User: The target is the tRNA(fMet)-specific endonuclease VapC, from unclassified Candidatus Hydrogenedentes.

Target sequence: MKAIDTNVLVRFLVCDDADMTERARCLFEQARDKSEPLLIPTLVLLETLWVLRSSYAFSRDTIIESVKQLLVLPSVTFESYGLVRAFIHEATSASTDLADIIIGLQAKTAGAETTMTFDSKAAKSVLFTMMPL

Starting antibody Fv, each chain numbered sequentially: VH: EVQLQQSGAELVRPGASVKLSCTTSGFSVKYLYIHWVKQRPEQGLEWIGRLDPASRKTKYDPKFQGKATITVDTSSNTAYLHLSSLTSEDTAVYYCDGQIGFLAIHYWGPGTSVTVSS VL: DIVMTQSPSSLTVTTGEKVTMTCKSSQSLLSSSYKDNQLTWYQQKPGQSPKLLIYWASVRKSGVPDRFTGSGSGTDFTLSISGVQAEDLAVYYCQNDDPERWTFGAGTKLELK

Model: All structures and outcomes here come from comparing computed predictions, not from measurements.

User: The first design is heavy-chain S55→T/G101→D with light-chain S31→K. The old residues graze target A18, L13/C15 and R32, respectively. Is predicted binding weaker or stronger?

Model: Much weaker, most likely. Heavy-chain D101 forms a salt bridge with target R25, but light-chain S62 loses its bond to target E65. Replacing the tiny glycine may shift the loop.

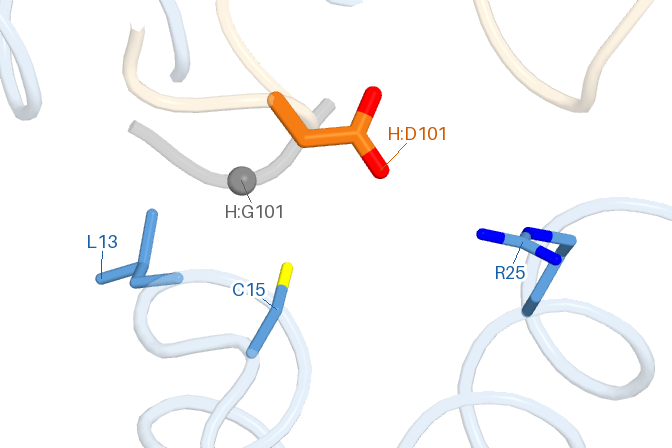
Heavy-chain G101→D near target L13, C15 and R25, with old side chains gray, new ones orange and target residues blue. Each close-up shows one of several predicted models, with close polar atoms joined by dashes; the description keeps to bonds found in a majority of the models.

User: Heavy-chain A104 bonds through its backbone to target Q69, and light-chain Y34 lies against target F12, R25 and F28. Is modelled binding gained or reduced with heavy-chain A104→P and light-chain Y34→F?

Model: Greatly reduced in the model, which cannot place the antibody reliably. Proline lacks a backbone NH and restricts the loop, so it may disrupt the Q69 bond.

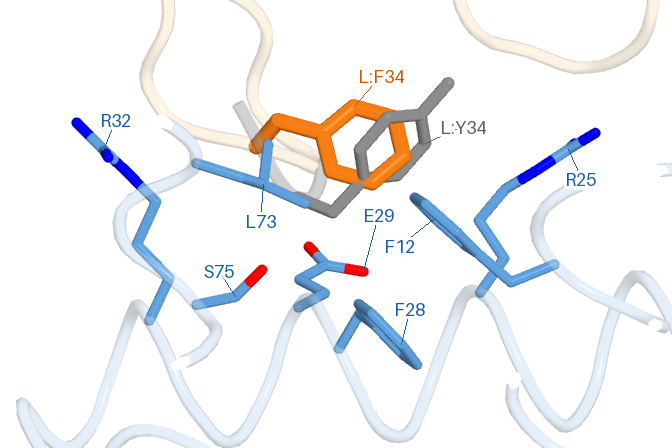
Light-chain Y34→F near target F12, R25 and F28.

User: Heavy-chain I100 touches target F58, heavy-chain I105 touches target T62, E65 and S66, and light-chain S62 bonds to target E65 and K68. With heavy-chain I100→F/I105→G and light-chain S62→G, do we lose predicted affinity?

Model: Yes, predicted affinity falls sharply, and no dependable arrangement emerges. The two glycines plausibly strip away packing and hydrogen bonds.

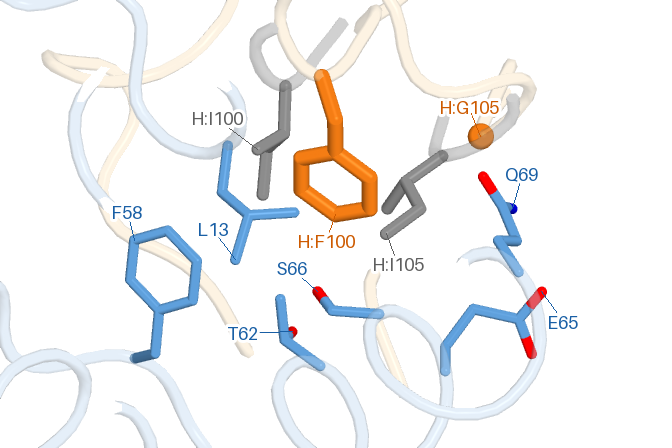
Heavy-chain I100→F/I105→G near target F58, T62, E65 and S66.

User: Is heavy-chain Y31→I with light-chain D36→N/Y55→I predicted to improve on the baseline? The tyrosines meet target V14/D16/Y56 and Q69, respectively; the aspartate pairs with target R32.

Model: No, it is a large predicted step backward. Heavy-chain I31 trades target D16 for F58, and light-chain I55 still reaches Q69. Neutral light-chain N36 touches target L73 but gives up the salt bridge, a likely cost.

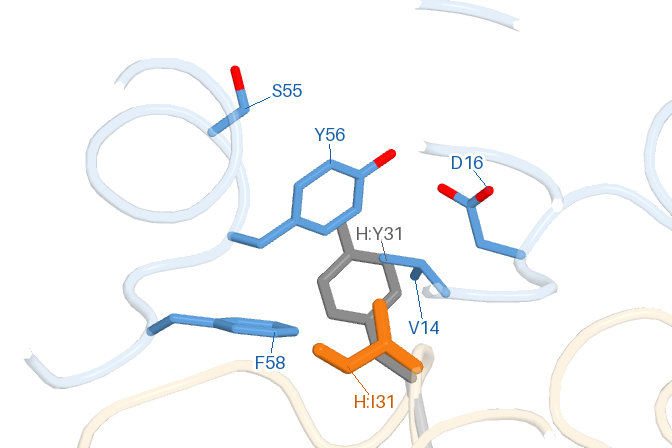
Heavy-chain Y31→I near target V14, D16, Y56 and F58.

User: I only want predicted gains. Does heavy-chain G101→Y/L103→Y with light-chain Y34→E qualify? Heavy-chain L103 nestles against target L13, S66 and Q69, and the other two sit as before.

Model: It doesn't; computed binding drops steeply, leaving the placement uncertain. The new tyrosines may crowd the loop, while glutamate seems ill-suited to the target's aromatic F12 and F28.

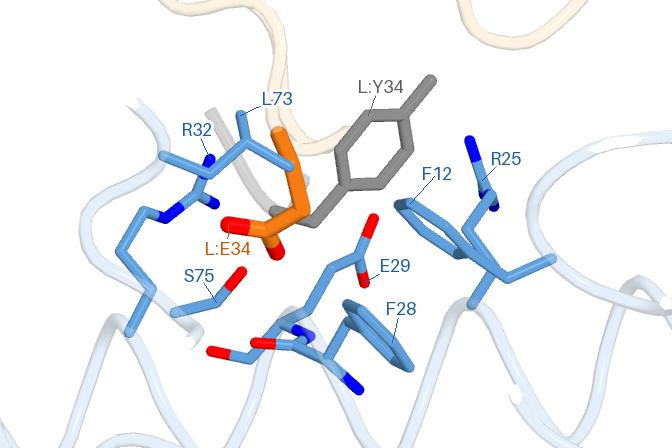
Light-chain Y34→E near target F12, R25 and F28.

User: Does heavy-chain G101→L/Y107→L reduce the modelled hold? The glycine skims target L13 and C15, and the tyrosine bonds to target T62.

Model: Yes, the modelled hold is far weaker, without a trustworthy complex. Leucine cannot replace tyrosine's hydrogen bond, and heavy-chain position 101 may again lack room.

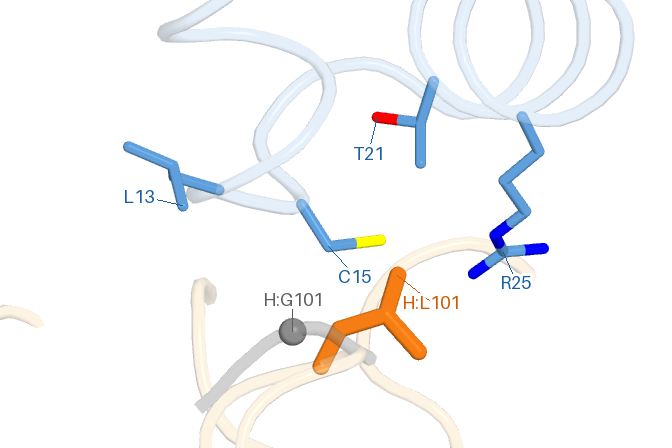
Heavy-chain G101→L near target L13, C15 and R25.

User: Would heavy-chain G26→I/Y33→F/F102→Y be expected to bind weaker or stronger? The first two brush target A57 and C15, respectively; the phenylalanine rests on target C15 and R25.

Model: Weaker, most likely. Heavy-chain Y102 adds a bond to R25 and heavy-chain F33 presses closer to C15, but heavy-chain F27 leaves target F58. That loss may outweigh the gains.

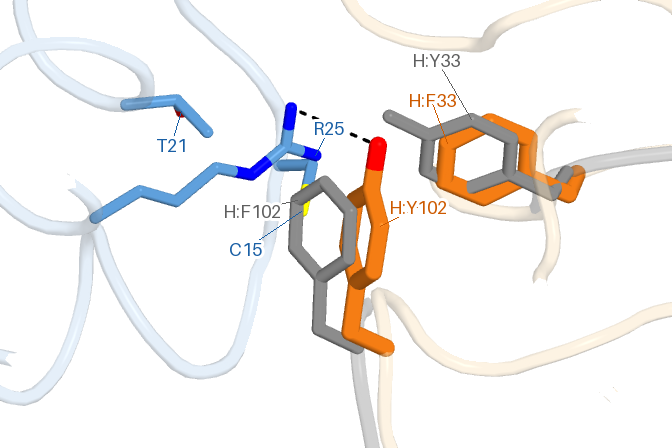
Heavy-chain Y33→F/F102→Y near target C15, T21 and R25.

User: Heavy-chain F27 meets target F58, light-chain S32 grazes target R32, and light-chain S62 bonds to target E65 and K68. Is predicted binding gained or reduced with heavy-chain F27→D and light-chain S32→V/S62→K?

Model: Heavily reduced, by prediction. Heavy-chain D27 bonds to target S59 and T62 but abandons F58, and light-chain K62 puts a positive charge beside target K68. Lost aromatic packing and repulsion probably both contribute.

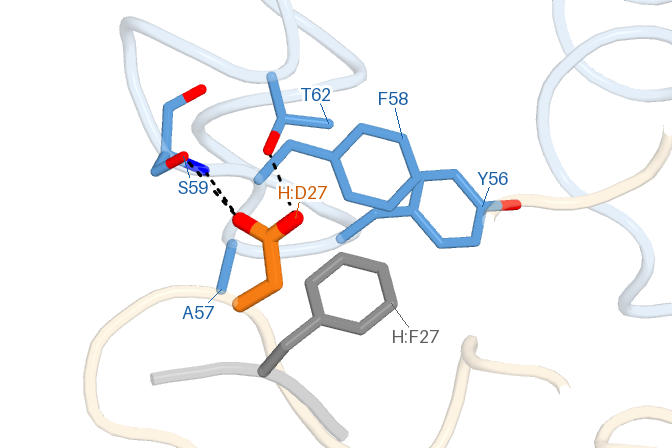
Heavy-chain F27→D near target F58, S59 and T62.

User: If we make heavy-chain Y31→L/I105→Q, do we lose modelled affinity? The tyrosine covers target V14, D16 and Y56, and the isoleucine target T62, E65 and S66.

Model: Yes, modelled affinity falls. Heavy-chain L31 keeps the same partners. Heavy-chain Q105 bonds to S66 but leaves T62, and heavy-chain L103 loses S66. A polar bond may not repay the lost packing.

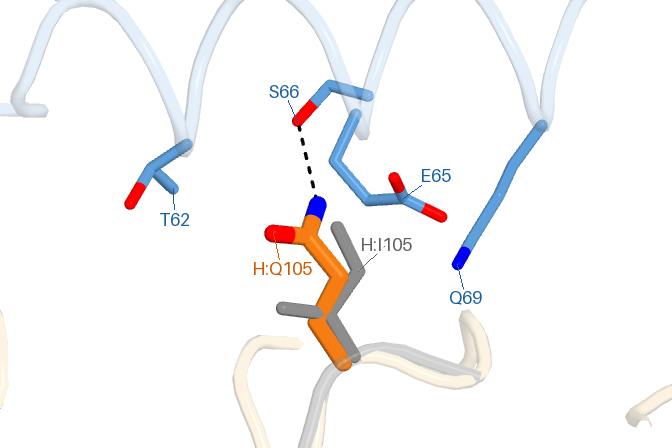
Heavy-chain I105→Q near target T62, E65 and S66.

User: Is light-chain Y34→F/K35→I a predicted improvement? The tyrosine touches target F12, R25 and F28, and the two backbones bond to target S75 and R32, respectively.

Model: Yes, a predicted improvement, and it becomes the baseline. Both bonds go, but light-chain F34 meets target F12 and L73, and light-chain I35 meets L73 and P74. This nonpolar patch probably suits isoleucine better than lysine. The earlier design containing Y34→F now looks more likely to have suffered from its proline.

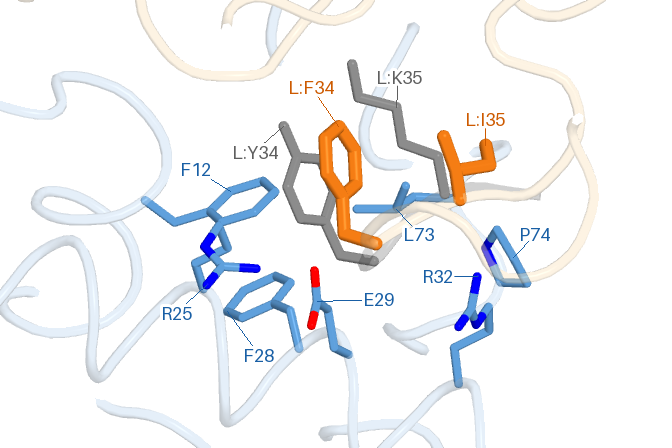
Light-chain Y34→F/K35→I near target F12, L73 and P74.

User: Does heavy-chain A104→Q with light-chain F34→Y/I35→V qualify as a predicted gain? The alanine's backbone bonds to target Q69, and the other two hold the contacts just described.

Model: It qualifies; computed binding rises, making this the baseline. Heavy-chain Q104 keeps the Q69 bond, light-chain Y34 touches target F12 and F28, and light-chain V35 retains L73. Heavy-chain F102 gains a backbone-to-backbone bond with F12, suggesting a better-seated loop, though no single mutation can be credited.

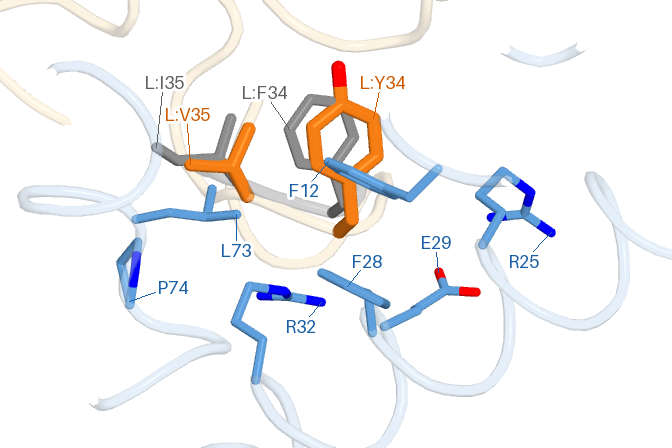
Light-chain F34→Y/I35→V near target F12, F28 and L73.

User: Does heavy-chain P53→V/L103→F with light-chain S31→M loosen the predicted hold? The leucine contacts target F12, L13, S66 and Q69; the proline and serine skim target C15 and R32, respectively.

Model: Yes, the predicted hold weakens greatly. Heavy-chain F103 additionally reaches target L70 and L73, but the backbone bond to F12 disappears, and heavy-chain A54 leaves target D17 and A18. The larger ring or the loss of proline may displace these loops.

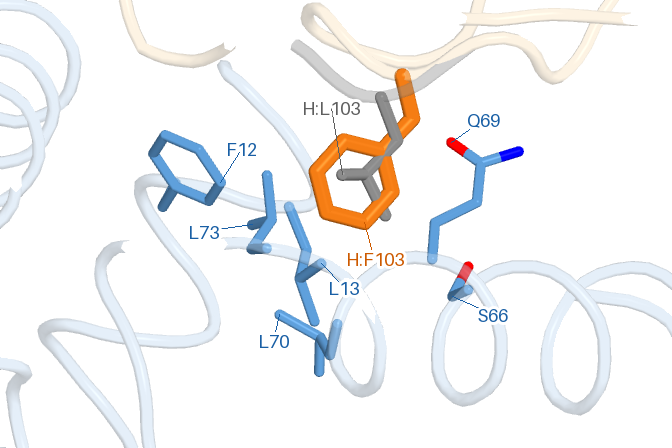
Heavy-chain L103→F near target F12, L13, L70 and L73.

User: Would heavy-chain G26→Q/F102→N with light-chain E100→T be expected to bind weaker or stronger? The glycine brushes target A57, the phenylalanine touches target F12, C15, T21 and R25, and the glutamate has no lasting contact.

Model: Stronger, most likely, so this becomes the baseline. Heavy-chain N102 keeps the backbone bond to F12 and adds bonds to F12's backbone and to R25, which heavy-chain Y33 now also engages. Tyrosine at heavy-chain 102 bonded to R25 too, so asparagine's compact fit may matter, though the mutations are not separated.

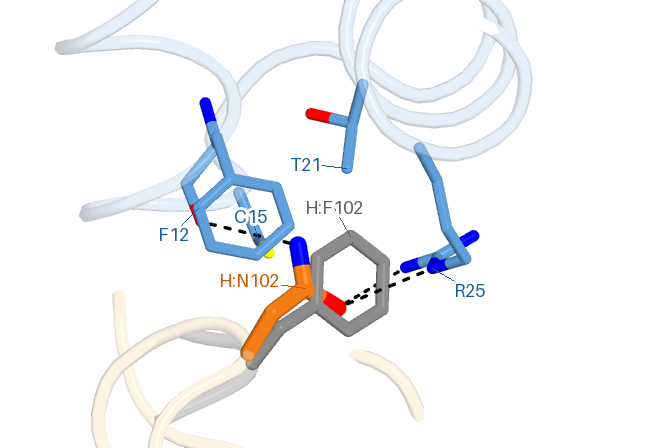
Heavy-chain F102→N near target F12, C15, T21 and R25.

User: Heavy-chain F27 lies against target A57 and F58, and light-chain D36 pairs with target R32. Is modelled binding gained or reduced with heavy-chain F27→M and light-chain D36→Y?

Model: Sharply reduced in the model. Heavy-chain M27 keeps only F58. Light-chain Y36 bonds to the backbone of target V72 and L73, but the salt bridge goes, as does heavy-chain N102's backbone-to-backbone bond with target F12. The charge pair may anchor the interface.

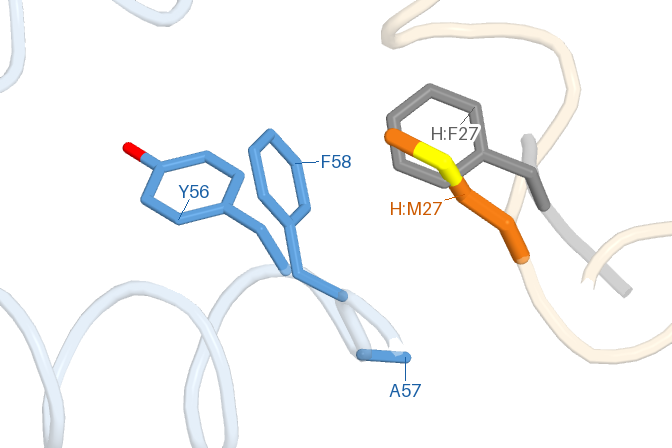
Heavy-chain F27→M near target Y56, A57 and F58.

User: Which design is best overall, and what does this target want?

Model: The best carries heavy-chain G26→Q/F102→N/A104→Q and light-chain K35→V/E100→T. It is predicted to bind far better than the start, with a confidently modelled interface.

Final sequence: VH: EVQLQQSGAELVRPGASVKLSCTTSQFSVKYLYIHWVKQRPEQGLEWIGRLDPASRKTKYDPKFQGKATITVDTSSNTAYLHLSSLTSEDTAVYYCDGQIGNLQIHYWGPGTSVTVSS VL: DIVMTQSPSSLTVTTGEKVTMTCKSSQSLLSSSYVDNQLTWYQQKPGQSPKLLIYWASVRKSGVPDRFTGSGSGTDFTLSISGVQAEDLAVYYCQNDDPTRWTFGAGTKLELK

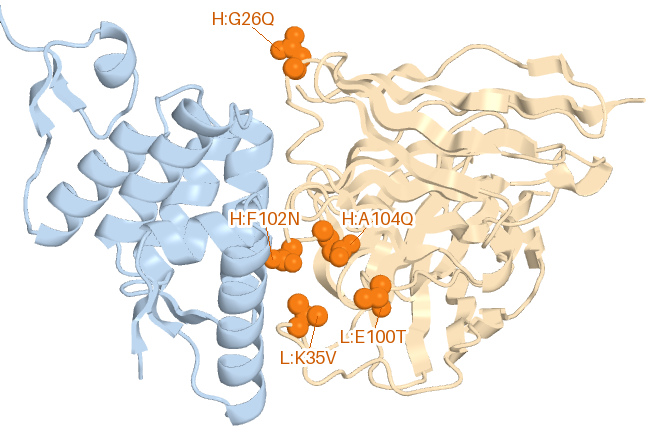
The final complex, with the target pale blue, the binder pale orange and side chains differing from the start as orange spheres.

The predictions favor a compact polar residue at heavy-chain 102 for target F12 and R25, aliphatic heavy-chain L103 and I105 against the target's L13 and T62–Q69 surface, and a backbone bond from heavy-chain 104 to target Q69. Around these, they favor aromatics at heavy-chain 27 and 31 for target F58 and Y56, and at light-chain 34 for target F12. They also favor a branched nonpolar residue at light-chain 35, light-chain D36 opposite target R32, and light-chain S62 bonding to target E65 and K68.

They disfavor replacing heavy-chain G101, aromatics at heavy-chain 103, proline at heavy-chain 104 and positive charge beside target K68. Since every design combines mutations, each single-position preference remains an inference.